# Side-chain changes in a minibinder against a bacterial ferredoxin

The starting design is a helical minibinder of 93 residues, and its target is a bacterial ferredoxin.

Target: MQVYKGLNYGGSEWTPKFVASIDPEKCIGCGRCVKVCSQGVLGFGYLDDGEEDRMRASIANKDKCIGCRACGMTCVKKAYSFEPKAV

Starting design: PRAYIRYALENGMYGYYTMMGIIRYLLFNSRDPEVRRKALRYRRRLMELTRRIEELYNKEEVSERDADRIMDLFMRRRAIMREARDLALRELQ

Predicted complex (target, then binder):
Amino acid sequence: MQVYKGLNYGGSEWTPKFVASIDPEKCIGCGRCVKVCSQGVLGFGYLDDGEEDRMRASIANKDKCIGCRACGMTCVKKAYSFEPKAV
Amino acid sequence: PRAYIRYALENGMYGYYTMMGIIRYLLFNSRDPEVRRKALRYRRRLMELTRRIEELYNKEEVSERDADRIMDLFMRRRAIMREARDLALRELQ
Repeated sequence: MQVYKGLNYGGSEWTPKFVASIDPEKCIGCGRCVKVCSQGVLGFGYLDDGEEDRMRASIANKDKCIGCRACGMTCVKKAYSFEPKAV
Repeated sequence: PRAYIRYALENGMYGYYTMMGIIRYLLFNSRDPEVRRKALRYRRRLMELTRRIEELYNKEEVSERDADRIMDLFMRRRAIMREARDLALRELQ
């Protein structure tokens, strides 16, 4: 399987890893990921878990992801997974 | 290719690696010594912020305070990249 490869301006090859999923059981709703995302990929949703609704990060605009992984790097609960884009 | 780079910069379609490449272009191709000096300074600042982010991220246990610092460092890096982008857009006319 081939995946999308990025080139930096100097011509070196790298493989961007794009947001794939957010584990709702790990997410605590802190919002750090939404704040660091420069592309508007992430938003909030609510879970009905029986005690009270809890706010969670959600992937609102997956197509806008540029593969920088800042959201995962600021996530204390490691709720994110990332994957290369198949081409 | 120059039109593609301009479009990407205008629309915020760049990450750290792309910006570092553009900064390298300015260092080697700008005729203005002030531009080259700014580009060198941007490179140093971006590299240092990135190293600090990686140090925090690679800790055995990442606390909530560590996550707040990582967030703040990404925000600072993004601001510097925006300054570098503005410089690059001026030079690519």

Binder helix 4 lies along target R32, K35, V36, A70, M73 and T74, with binder E64 and D68 forming salt bridges to R32. Helices 1 and 2 reach target Y9 and W14. All structures and effects on binding are computed, not measured. Each candidate is built from the best design so far, the incumbent, and compared with it.

## Contacts along helices 2 and 4

The first candidate changes Y to E at position 17, where the tyrosine packs against target W14. The prediction is an improvement on the starting design, and E17 is carried forward. Glutamate keeps the W14 contact, suggesting that no aromatic ring is needed, but the contacts do not explain the gain.

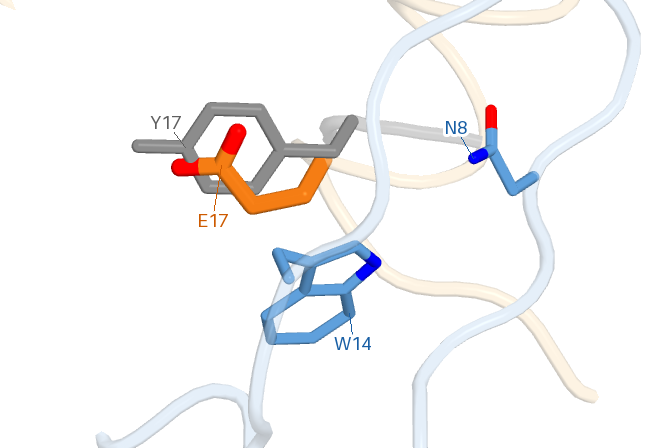
Y to E at position 17 near target N8 and W14, with the old side chain gray, the new one orange and target residues blue. The close-ups each come from a single predicted structure, whose polar contacts are dashed; the discussion ignores those that don't recur across predictions.

M to R at position 71 replaces a methionine lying against target R32, K35 and V36. It appears to impair predicted binding severely, and the complex cannot be modelled reliably. A positive charge beside R32 and K35 is probably repelled.

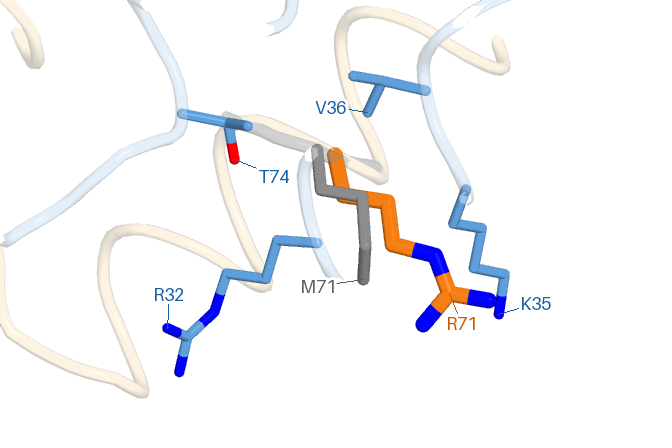
M to R at position 71, laid onto the earlier pose, with target R32, K35, V36 and T74.

The next candidate combines R to Q at position 2, E to K at position 17 and V to L at position 62. The old residues respectively hydrogen-bond to target Y9, pack on W14 and graze V76. Predicted affinity falls, and the binder's placement becomes uncertain. The charge reversal at 17 may contribute, but no change is isolated.

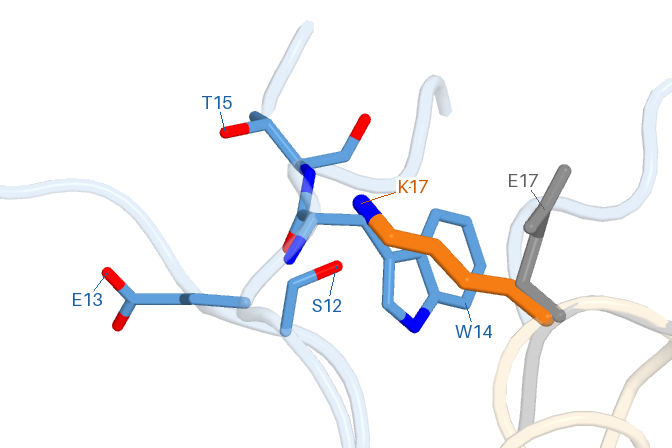
E to K at position 17, laid onto the earlier pose, with target S12, E13, W14 and T15.

M to A at position 75 shortens a side chain that now only brushes target K35 and V36. The variant loses predicted affinity and has no dependable pose. Even this light cover may help seat helix 4.

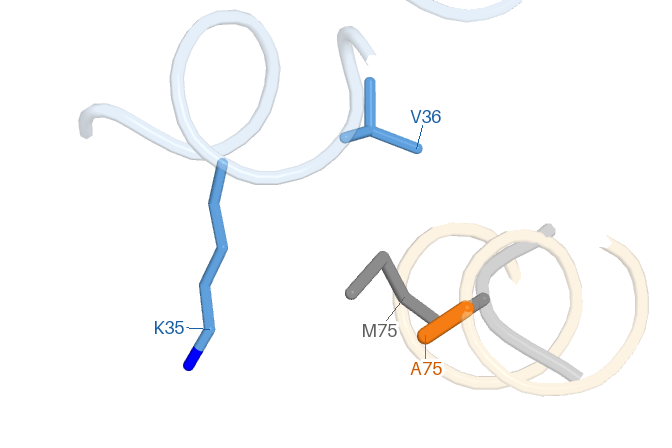
M to A at position 75, with target K35 and V36.

## The flanks of the interface

G to S at position 21 comes with R to H at position 78. The glycine skims target Y9, and the arginine rests on S38. The variant shows greatly improved predicted binding and becomes the incumbent. S21 packs on target L7 and hydrogen-bonds to its backbone, while H78 bonds to the V36 backbone and packs on S38 and C68. The pose shifts: binder Y4 reaches target G6 and L7, and binder Y7 meets target Y4, while binder I5 and Y25 leave Y9 and binder G12 loses a bond to Q39. Short polar side chains may anchor both flanks, though their contributions cannot be separated.

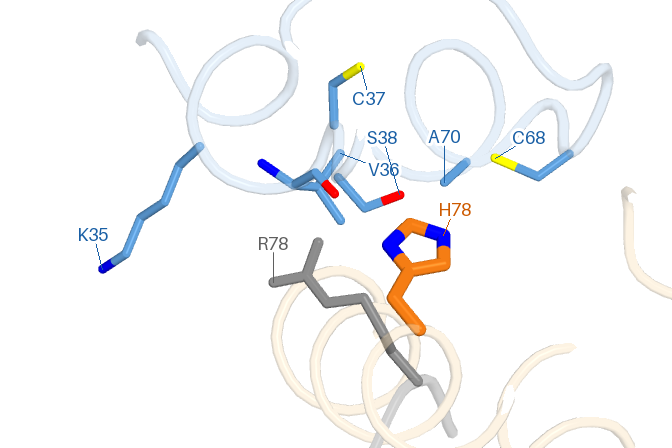
R to H at position 78, with target K35, V36, C37, S38, C68 and A70.

Another candidate changes Y to W at position 4, A to V at position 67 and F to G at position 74. Binder Y4 contacts target G6 and L7, A67 contacts R32 and T74, and F74 covers V36, A70 and M73. The prediction is a large regression, with no settled pose. Stripping the phenyl ring from a hydrophobic patch is one plausible cause, and crowding by the two larger residues is another.

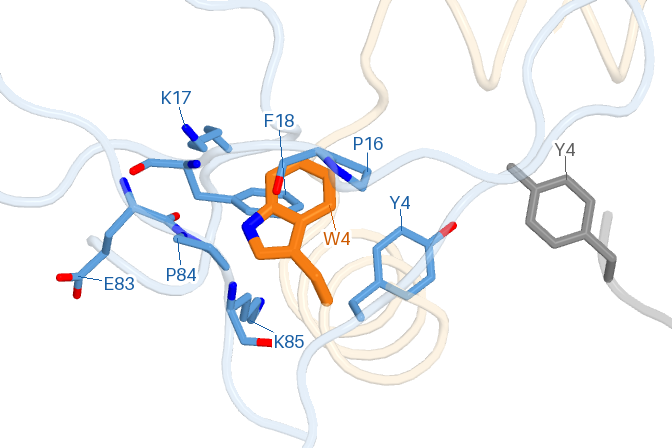
Y to W at position 4, laid onto the earlier pose, with target residues including Y4, P16, F18 and K85.

E to V at position 64 replaces a glutamate salt-bridged to target R32. It appears to weaken modelled binding. Valine only grazes R32 and V76, and a new bond from binder S21 to the target N8 backbone seemingly cannot offset the lost charge pair.

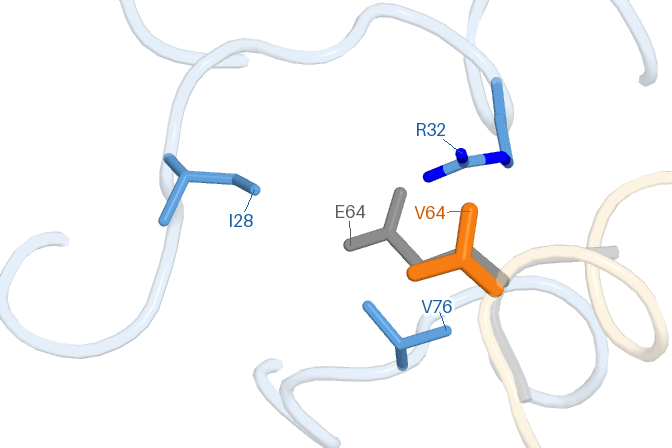
E to V at position 64, with target I28, R32 and V76.

A to P at position 8 alters a residue in faint contact with target Y4. Predicted affinity rises, and P8 is kept. The contact stays faint and binder Y4 loses its bond to the L7 backbone, so the contacts offer no explanation.

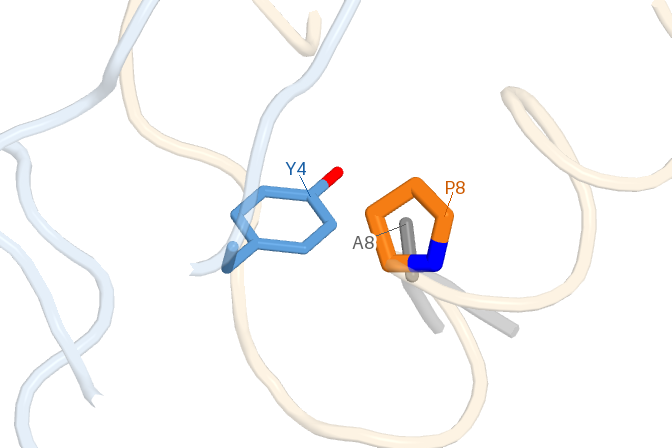
A to P at position 8, with target Y4.

## The loop between helices 1 and 2

G to N at position 12 adds a side chain where glycine skims target C65 and I66. The variant roughly keeps its predicted affinity, and the incumbent stays. N12 hydrogen-bonds to the target K64 backbone, which perhaps only trades one partner, water, for another.

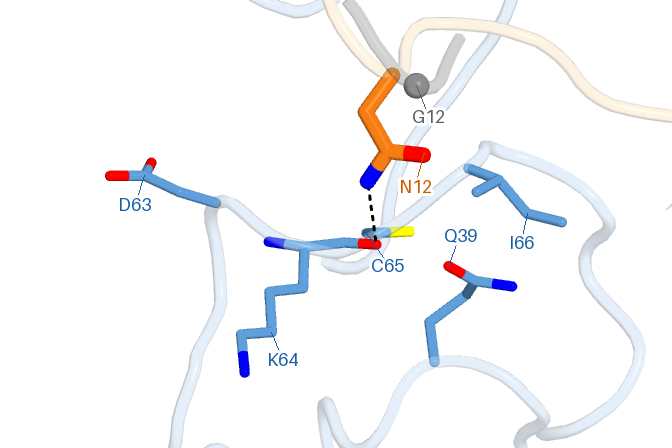
G to N at position 12, with target Q39, D63, K64, C65 and I66.

G to N at position 12 next appears with G to P at position 15 and M to N at position 71. G12 lies near target C65 and I66, G15 shares a backbone hydrogen bond with I66, and M71 packs on R32, K35 and V36. The variant shows reduced predicted binding. N12 contacts target K64 and I66, and N71 bonds to T74 and the R32 backbone. P15 packs on W14, P16 and G67 but lacks the I66 bond, a possible source of the loss.

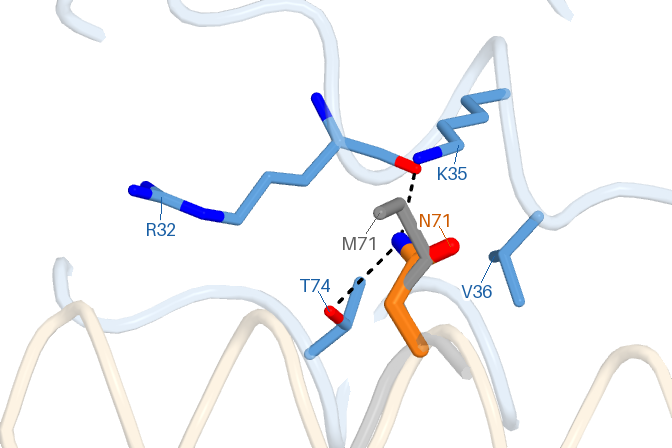
M to N at position 71, with target R32, K35, V36 and T74.

A further candidate changes M to V at position 13, E to Y at position 17 and H to D at position 78. M13 packs on target Y4, F18 and K85, E17 on N8 and W14, and H78 on S38 and C68 while bonding to the V36 backbone. The prediction is a steep regression. The pose moves, V13 and Y17 make no lasting contact, and D78 bonds to S38 instead. Binder Y7 and Y14 also lose target Y4 and I66, respectively, so this side of the interface probably loosens as a whole.

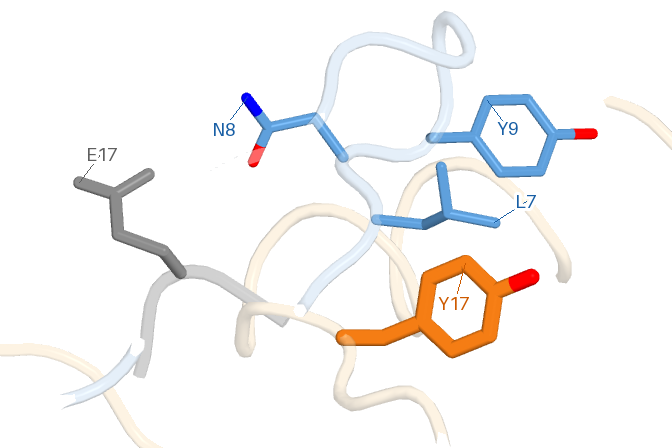
E to Y at position 17, with the old binder laid onto the new pose, near target L7, N8 and Y9.

G to P at position 15, on its own, replaces the glycine whose backbone pairs with target I66. It appears to impair predicted binding. Proline again packs on target W14, P16 and G67, but has no backbone NH to donate. The lost I66 bond likely outweighs that packing, and may also explain the earlier combination containing P15.

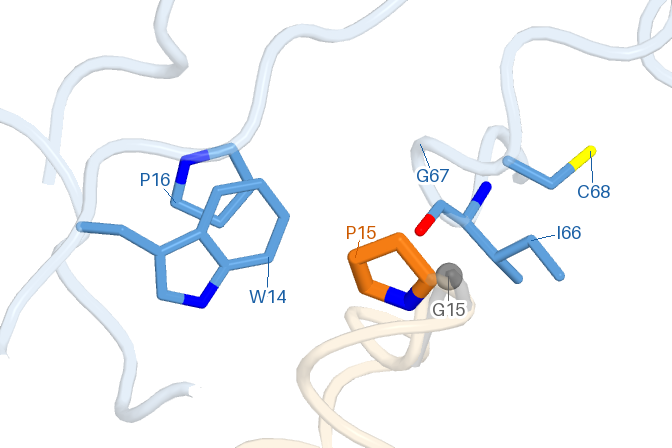
G to P at position 15, with target W14, P16, I66, G67 and C68.

## Helix 4 and the surrounding contacts

A to D at position 67 replaces an alanine that packs on target R32 and bonds through its backbone to T74. Predicted affinity falls sharply. Despite its complementary charge, D67 only brushes R32 and V76. Binder E64 loses its salt bridge and binder I70 leaves T74, suggesting that the site is too tight for aspartate.

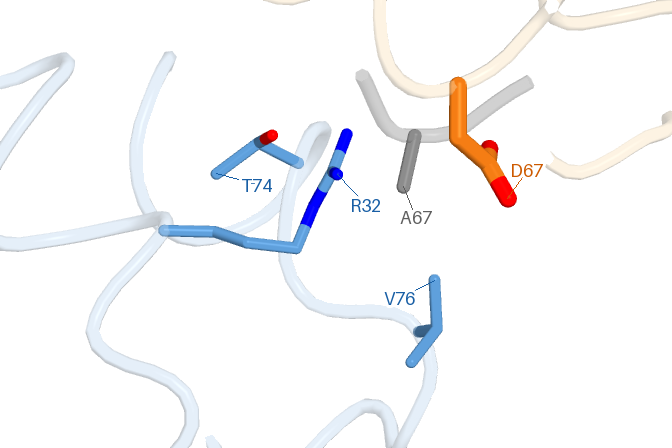
A to D at position 67, with target R32, T74 and V76.

S to T at position 63 comes with M to N at position 71 and A to P at position 79. S63 grazes target V76, M71 lies on R32, K35 and V36, and A79 has no stable contact. The variant gains predicted affinity, and all three changes are carried forward. N71 packs on V36 and hydrogen-bonds to T74 and the R32 backbone, while T63 and P79 add no contacts. Binder I53 gains target M73, and binder H78 leaves C68. The neutral amide's bonds plausibly help, but N71 is not tested alone.

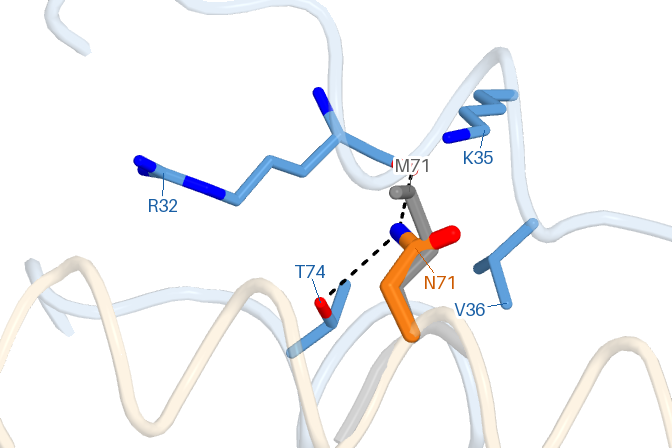
M to N at position 71, with target R32, K35, V36 and T74.

S to E at position 21 is paired with R to E at position 77. S21 bonds to the target L7 backbone and packs on L7 and N8, while R77 skims C68. The variant shows greatly reduced predicted binding. E21 bonds to the Y9 backbone instead, and E77 has no steady partner. Binder E17 gains a salt bridge to target R69, but binder M20 and R43 lose Y9. Either change could be responsible.

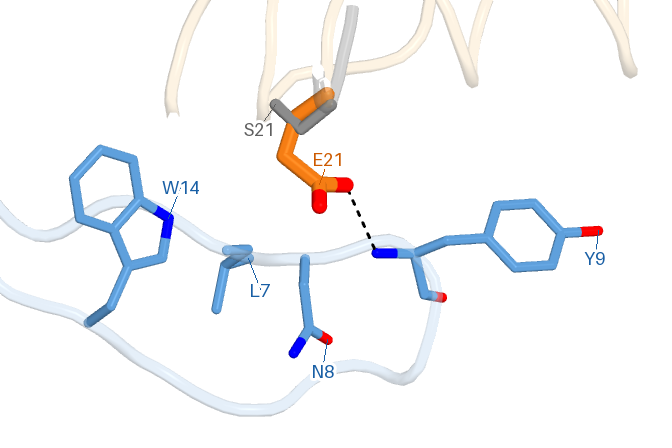
S to E at position 21, with target L7, N8, Y9 and W14.

G to Y at position 12 accompanies I to A at position 70. The glycine lies near target C65 and I66, and the isoleucine packs on M73 and T74. The prediction is a large regression, without a trustworthy pose. Crowding in the loop or lost hydrophobic packing could each account for it.

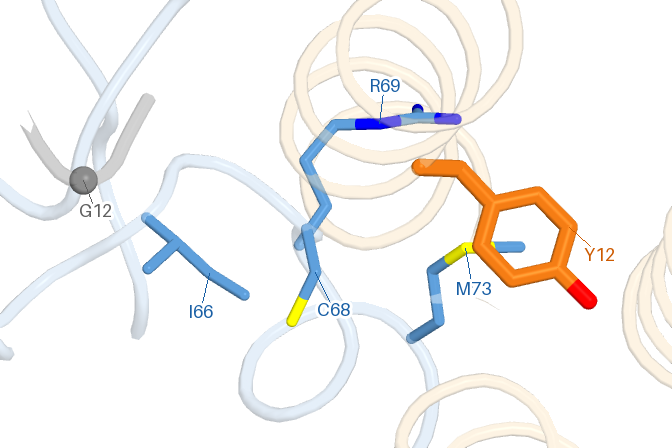
G to Y at position 12, laid onto the earlier pose, with target I66, C68, R69 and M73.

R to T at position 77 replaces an arginine with only marginal contact to target C68. It appears to impair predicted binding severely. T77 makes no steady contact, but so small a loss does not explain the result. Arginine's charge or its support of the helix may matter, which also fits the candidate containing E77.

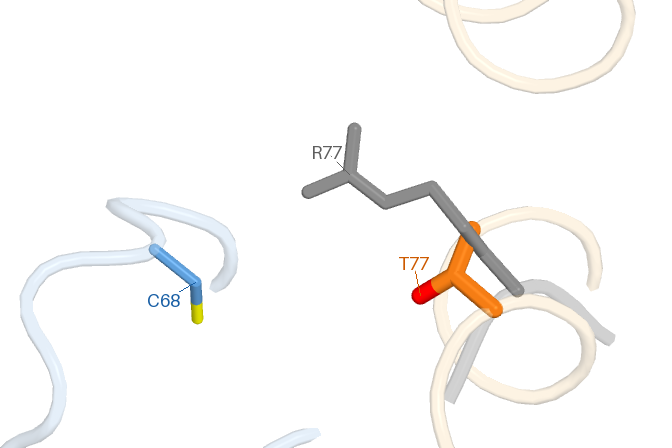
R to T at position 77, with target C68.

## The resulting interface

The best design carries P8, E17, S21, T63, N71, H78 and P79. Its predicted binding is far better than the starting design's, and its interface is modelled with confidence.

Final design: PRAYIRYPLENGMYGYETMMSIIRYLLFNSRDPEVRRKALRYRRRLMELTRRIEELYNKEEVTERDADRINDLFMRRHPIMREARDLALRELQ

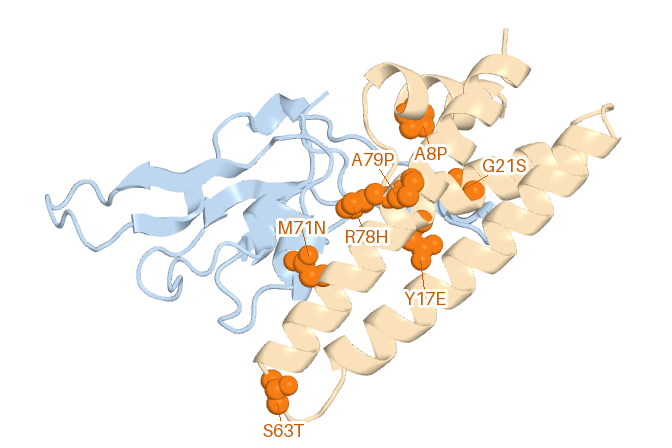
The final complex, with the target pale blue, the binder pale orange and the side chains that differ from the start as orange spheres.

On binder helix 4, the predictions favor acidic E64 and a small A67 beside target R32, where binder D68 adds a second salt bridge. The preferred designs keep hydrophobic I70, F74 and M75 over target V36, A70, M73 and T74, along with R77. They place hydrogen-bonding N71 and H78 near the target backbone, although these two, like I70 and F74, are only changed in combinations.

On the other flank, the predictions favor binder E17 over tyrosine against target W14, and G15 for backbone pairing with I66. The best design also has a small polar S21 at target L7, M13 against target Y4, F18 and K85, and P8, whose benefit is unexplained. The predictions argue against arginine at binder position 71, aspartate at 67, valine at 64, proline at 15, and shortening M75 or R77 despite their light contacts.